Biochemist: The target is an LGFP repeat-containing protein from Brevibacterium, possibly just one domain of it: MSGIISYSAGTGAWSIYGPIGRAWKADGWERSAARLPTSNQDCGLIRGGCYQKFEGGSMHWTQSTGAHFTQGRIQRAWRTQGYERGRLGYPTSDEYSSGANKRQNYEGGYILWSSKAGARIFYS

The starting binder is a nanobody: QVQLVESGGGLVQAGGSLRLSCAASGFTVSSRNMYWYRQAPGKEREWVAAIMRKGGETEYADSVKGRFTISRDNAKNTVYLQMNSLKPEDTAVYYCYVYVGGNYWGQGTQVTVSA

Co-folded model of the target and the binder:
Amino acid sequence: MSGIISYSAGTGAWSIYGPIGRAWKADGWERSAARLPTSNQDCGLIRGGCYQKFEGGSMHWTQSTGAHFTQGRIQRAWRTQGYERGRLGYPTSDEYSSGANKRQNYEGGYILWSSKAGARIFYS
Amino acid sequence: QVQLVESGGGLVQAGGSLRLSCAASGFTVSSRNMYWYRQAPGKEREWVAAIMRKGGETEYADSVKGRFTISRDNAKNTVYLQMNSLKPEDTAVYYCYVYVGGNYWGQGTQVTVSA
Repeated sequence: MSGIISYSAGTGAWSIYGPIGRAWKADGWERSAARLPTSNQDCGLIRGGCYQKFEGGSMHWTQSTGAHFTQGRIQRAWRTQGYERGRLGYPTSDEYSSGANKRQNYEGGYILWSSKAGARIFYS
Repeated sequence: QVQLVESGGGLVQAGGSLRLSCAASGFTVSSRNMYWYRQAPGKEREWVAAIMRKGGETEYADSVKGRFTISRDNAKNTVYLQMNSLKPEDTAVYYCYVYVGGNYWGQGTQVTVSA
């Protein structure tokens, strides 16, 4: 197992490791939508989940869901639901295009977003 | 061995207040995020409040914001839920929860709010 320290004068020094670190690296490191980390991982979330904050959003991981990045309007809608603590639970997919919408799947449903309709939450 | 024991539930009229306690053993409450959930008859268990180990930041479900306050007493290793302005829809069994290498729930304490 290995990890690295991310440092910039603007964001500070933060560790990158484990499944979240691997997902961030696979997305393109600092060139990904996440950009640089702004926190260490916190693995004290419900059901053994971990998350890490980044300049562009957040990454959340559980053993069953894998690591997924949330950002922007979909993340704000997820926040209104209590993040992982609420009925939707953890993200189970990255954000993707679904017709005219952006979509992200969660343990308990999904969120759609478009500039016309805004964010809409659907429970399963 | 991790244990959580809730107490403080009871019957109260709408508009009243109760304070629930969650006595923890087998870990230190200040070292973990601590949570309150509730379950009304025929409904899924739902999150109510959280107190984070770092900085003691608190968060609440929209349905209880401004009425409920989560807190902890590290000397007593206990987490509290102060419930004010209670409504009949707050009627539920209240559970405290922690993740410490596994999922741990207390036995629950019944809160009944009469009209």

Where do they meet?

Structural biologist: The site takes in the target's strand residues D42 to I46 and G48, and its loop residues R47, G82, R85 and R87. Numbering runs sequentially along each chain, without an antibody scheme. All structures and outcomes here are computed predictions, untested by experiment. Each round is compared with the best design so far, the template.

Biochemist: What does R53→Y do in the binder's CDR2?

Structural biologist: R53 forms a salt bridge with the target's D42. The mutation is predicted to weaken binding sharply, and no reliable pose emerges. Tyrosine has no positive charge, so the lost ion pair is a likely cause.

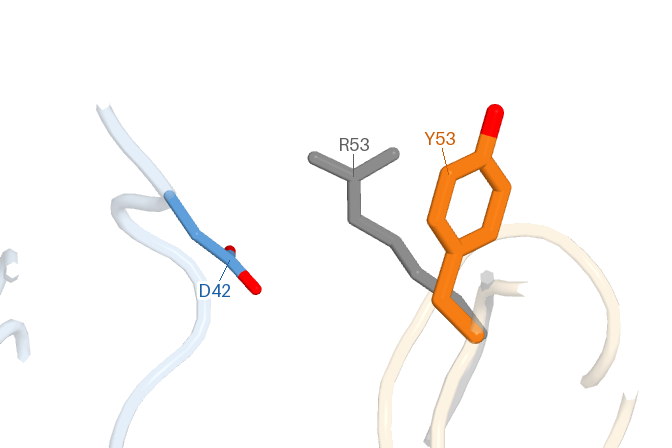
R53→Y on the template's pose near target D42, with the old side chain gray, the new one orange and target residues blue. Each close-up shows one of several predicted models, with close polar atoms joined by dashes; the text goes by what most predictions agree on, which may be fewer bonds.

Biochemist: And E59→L, also in CDR2?

Structural biologist: E59 lies against the target's R85 and forms a salt bridge with it. Predicted affinity falls steeply, and the binder's placement becomes uncertain. This template may depend on that charge pair.

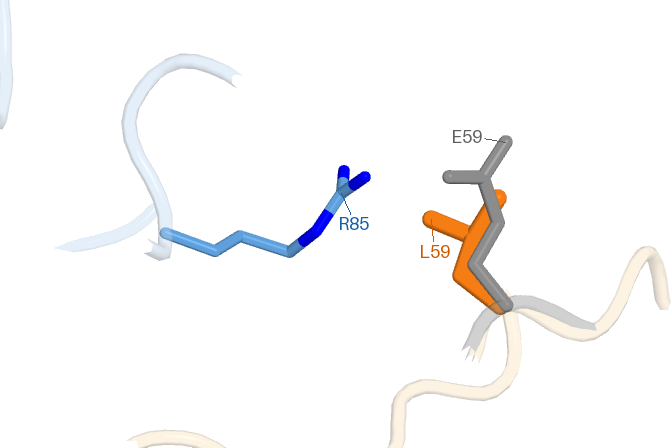
E59→L on the template's pose, beside target R85.

Biochemist: What about N33→H in CDR1?

Structural biologist: N33 hydrogen-bonds to the backbone of the target's G44. Histidine is predicted to strengthen binding and joins the template. It hydrogen-bonds to target D42 and rests against G44 and L45, so the gain probably comes from a compact ring that combines polar bonding with packing.

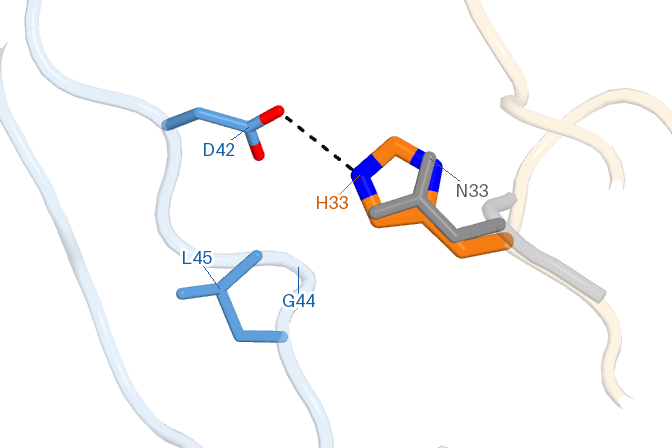
N33→H with target D42, G44 and L45.

Biochemist: How does Y97→H fare in CDR3?

Structural biologist: Y97 packs against the target's I46 and hydrogen-bonds to the backbone of R47. The variant scores far below the template, without a dependable pose. Histidine is shorter and more polar, and may fail to reproduce either contact.

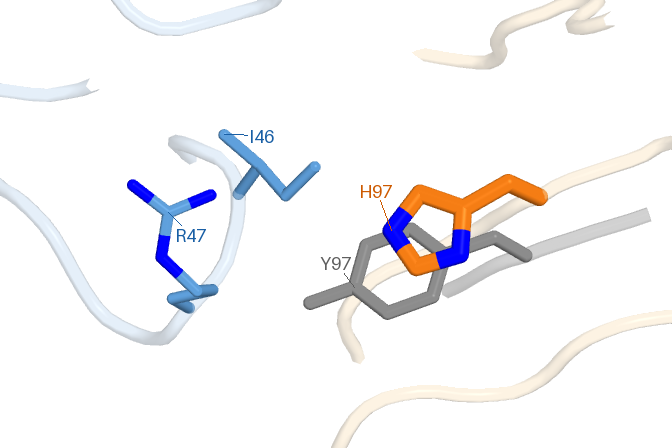
Y97→H with target I46 and R47.

Biochemist: Farther along CDR3, what does N103→Y do?

Structural biologist: N103 leans on the target's R47. Tyrosine is predicted to be strongly deleterious, and the model cannot place the binder confidently. There may be too little room for the ring.

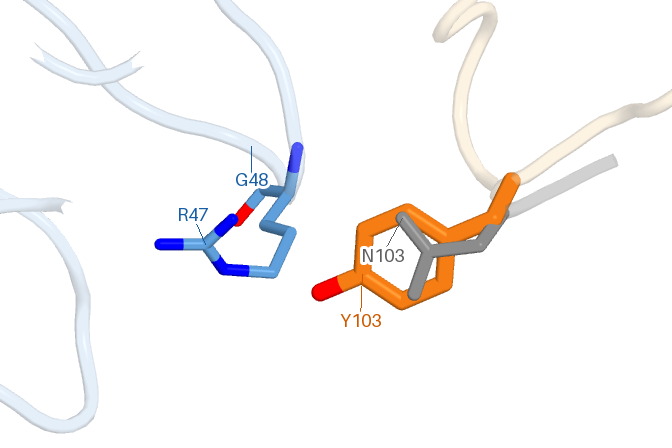
N103→Y with target R47 and G48.

Biochemist: And N103→K?

Structural biologist: This replaces the same asparagine beside target R47. Predicted binding is much weaker, again with no trustworthy pose. Lysine could repel the arginine, though both replacements may simply be too large.

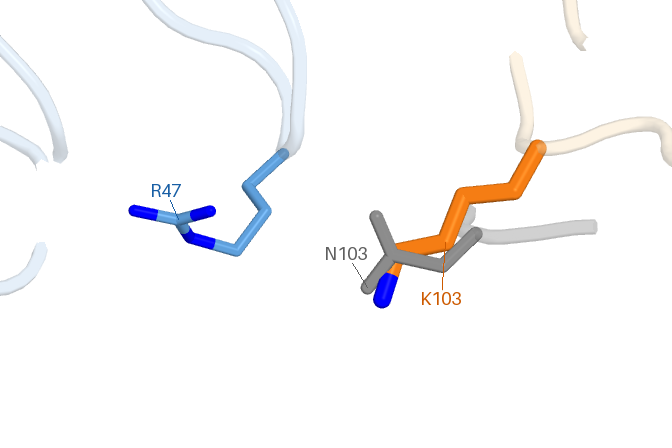
N103→K beside target R47.

Biochemist: What does E59→L do with H33 in place?

Structural biologist: E59 still has its salt bridge to the target's R85. This time predicted affinity rises, and L59 is carried forward. The leucine only grazes R85, while the binder's H33 gains a hydrogen bond to the backbone of target C43. Only position 33 differs from the earlier attempt, so histidine may anchor the binder well enough to make the bridge dispensable. Leucine's own contact doesn't explain the gain.

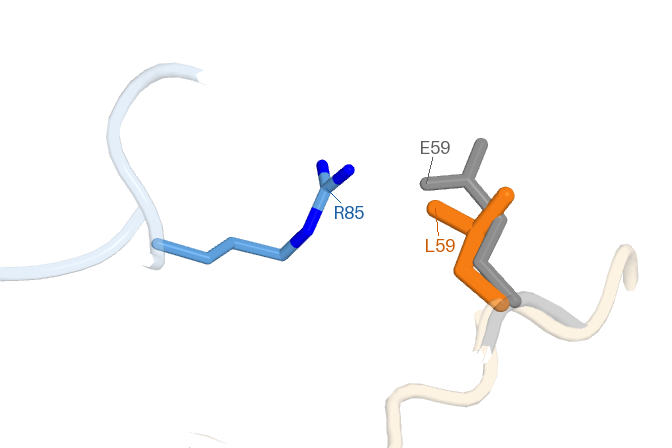
E59→L beside target R85.

Biochemist: What about A50→D in CDR2?

Structural biologist: A50 makes only faint contact with the target's R85. The mutation is predicted to be neutral, so alanine stays. D50 packs against R85 and forms a salt bridge, and the binder's L59 settles against R85 too. The cost of stripping water from the charges may cancel the benefit.

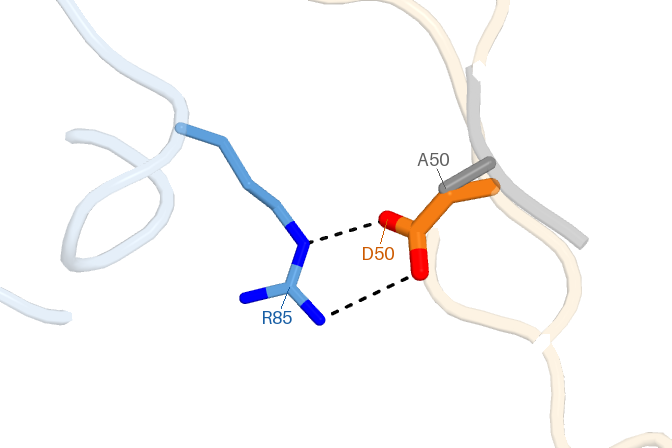
A50→D beside target R85.

Biochemist: Back in CDR3, what happens with Y99→A?

Structural biologist: Y99 covers the target's G44, R47 and G48. Predicted affinity drops a long way, and no convincing pose remains. A methyl group probably cannot replace the ring's broad contact.

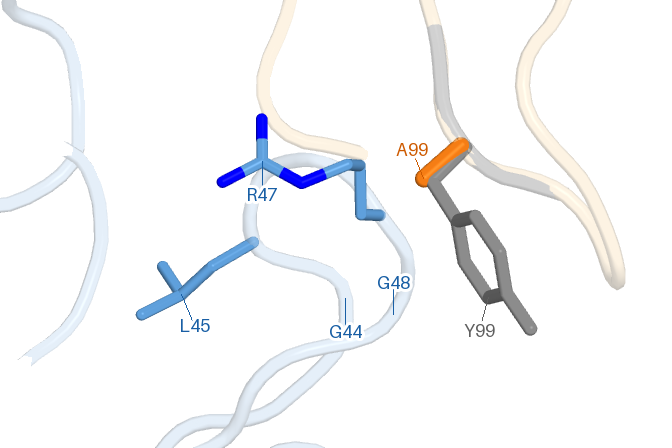
Y99→A on the template's pose, with target G44, L45, R47 and G48.

Biochemist: And Y99→N?

Structural biologist: The same ring over target G44, R47 and G48 is removed. This variant also scores far below the template, with its pose unresolved. A small polar amide seems no better at covering the patch.

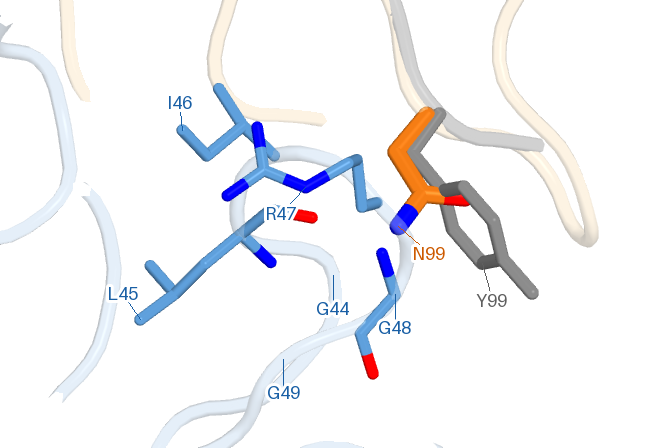
Y99→N on the template's pose, with target residues G44 to G49.

Biochemist: And Y99→W?

Structural biologist: Tryptophan replaces the tyrosine on that same patch. It is predicted to be beneficial, and W99 enters the template. It still contacts target G44, R47 and G48. Glycines leave the backbone exposed, and a wider flat ring plausibly covers it better, which fits all the variants here.

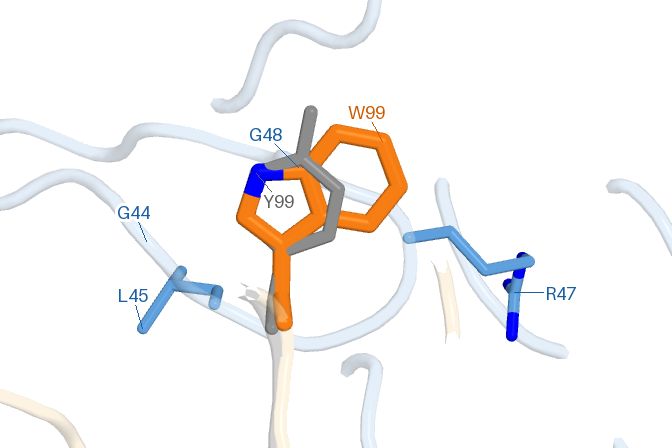
Y99→W with target G44, L45, R47 and G48.

Biochemist: How does A50→D fare alongside W99?

Structural biologist: A50 now has no consistent contact with the target. Predicted binding is essentially unchanged, and the template keeps alanine. D50 again packs and pairs with target R85, and the binder's L59 gains contact with that arginine while its Y35 loses it. Contacts may be traded more than added.

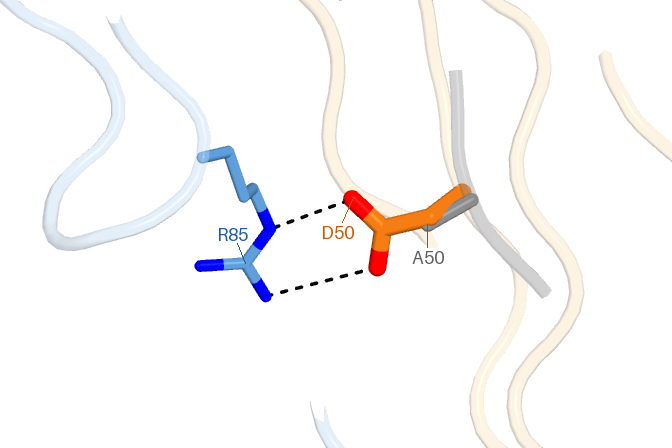
A50→D with target R85.

Biochemist: What about M52→K in CDR2?

Structural biologist: M52 just brushes the target's L45. Lysine is predicted to weaken binding greatly, leaving no reliable pose. So light a contact hardly explains this, though a charge beside leucine could be costly.

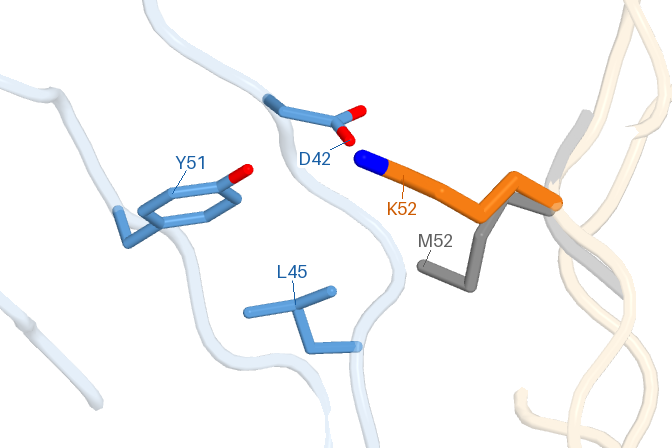
M52→K on the template's pose, with target D42, L45 and Y51.

Biochemist: What does H33→Y do?

Structural biologist: H33 hydrogen-bonds to the target's D42 and C43 backbone, and packs against G44 and L45. Predicted affinity falls sharply. Tyrosine keeps the D42 bond and L45 packing but loses the C43 and G44 contacts, although the binder's R53 picks up a bond to the C43 backbone. The longer side chain probably fits less closely along the strand.

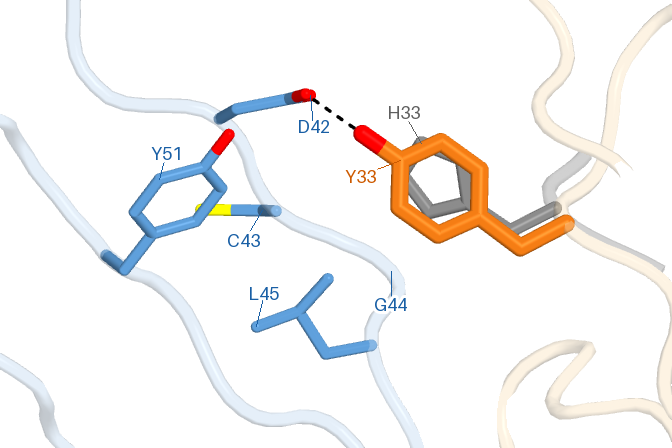
H33→Y with target D42, C43, G44, L45 and Y51.

Biochemist: And L59→Q?

Structural biologist: L59 has only a glancing contact with the target's R85. The variant scores below the template, even though glutamine hydrogen-bonds to R85. The contacts don't explain the loss, but with H33 present, neither polar residue tried here matches leucine.

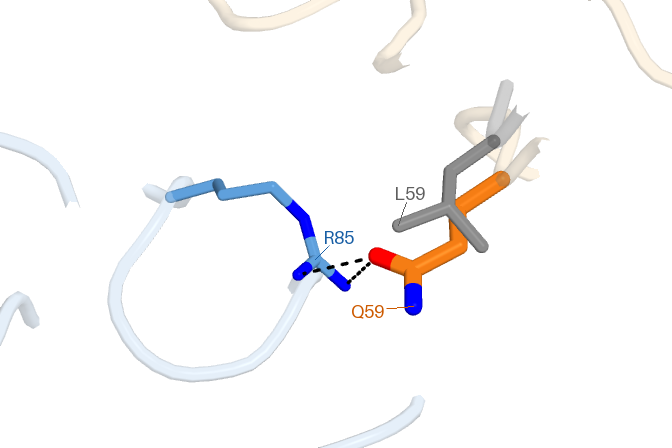
L59→Q beside target R85.

Biochemist: What happens with Y97→G?

Structural biologist: Y97 still rests on the target's I46 and bonds to the R47 backbone. Predicted binding is weaker. Glycine makes no lasting contact, but the binder's Y35 gains a hydrogen bond to the I46 backbone, and its N103 packs against R47 and bonds to that backbone. These neighbors may partly compensate, yet neither glycine nor histidine seems able to replace tyrosine.

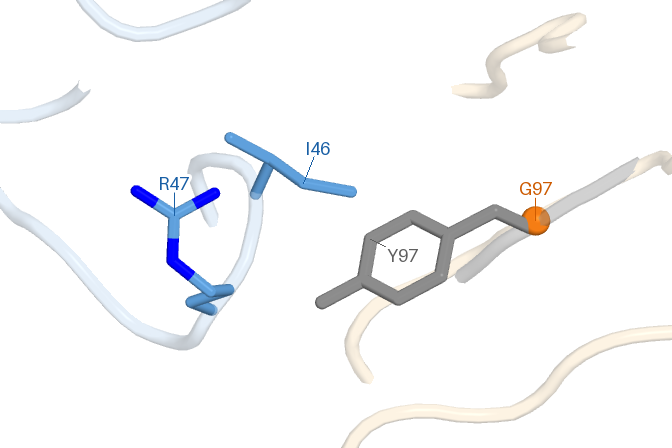
Y97→G with target I46 and R47.

Biochemist: And H33→R?

Structural biologist: H33 contacts the target strand from D42 to L45. Arginine is predicted to be highly deleterious, and the binder finds no settled position. It could in principle pair with D42, but like tyrosine it is probably too long for this spot.

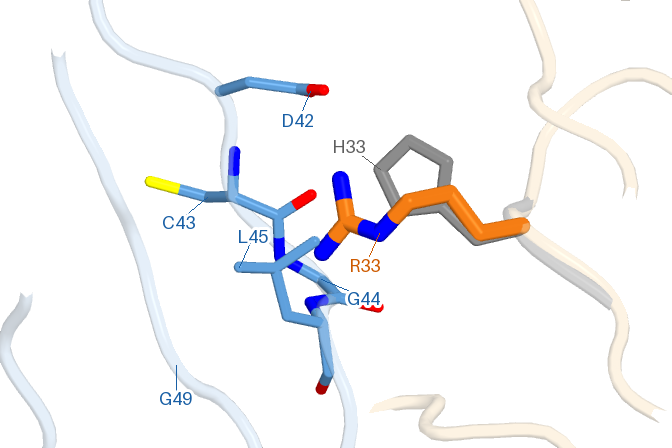
H33→R on the template's pose, with target D42 to L45 and G49.

Biochemist: Which design comes out best overall?

Structural biologist: The one carrying N33→H/E59→L/Y99→W: QVQLVESGGGLVQAGGSLRLSCAASGFTVSSRHMYWYRQAPGKEREWVAAIMRKGGETLYADSVKGRFTISRDNAKNTVYLQMNSLKPEDTAVYYCYVWVGGNYWGQGTQVTVSA

Its predicted binding is far stronger than the starting design's, with moderate confidence in the modelled interface.

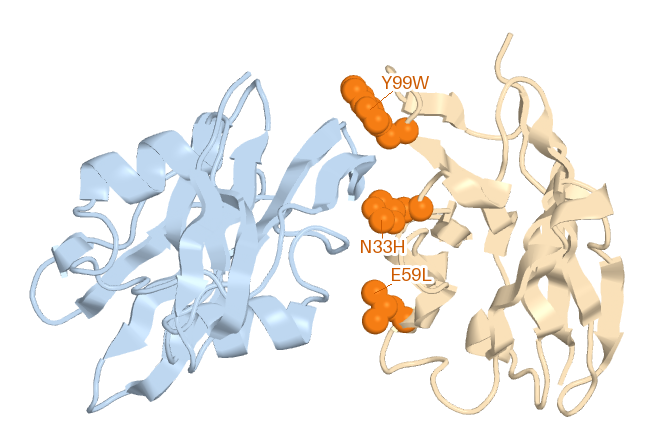
The final complex, with the target pale blue, the binder pale orange and the changed side chains as orange spheres.

Biochemist: So what does this target want from a binder?

Structural biologist: The predictions favor close packing and hydrogen bonding along the target's D42 to G48 stretch. On the binder, that means a compact histidine at 33 for target D42 to L45, a positive arginine at 53 for D42, a tyrosine at 97 for I46 and the R47 backbone, and a broad aromatic at 99, preferably tryptophan, over G44, R47 and G48.

Other binder residues complete the modelled interface, though no round tests them. Y35 packs against target I46 and R85, and in the framework, W47 rests on G82 and R85, Y37 bonds to the R85 backbone, and E44 forms a salt bridge with R87.

The predictions disfavor long side chains at binder position 33, smaller ones at 97 or 99, tyrosine at 53 or 103, and lysine at 52 or 103. Leucine is favored at 59, but only once H33 is present, and an added salt bridge from position 50 to the target's R85 brings no predicted gain.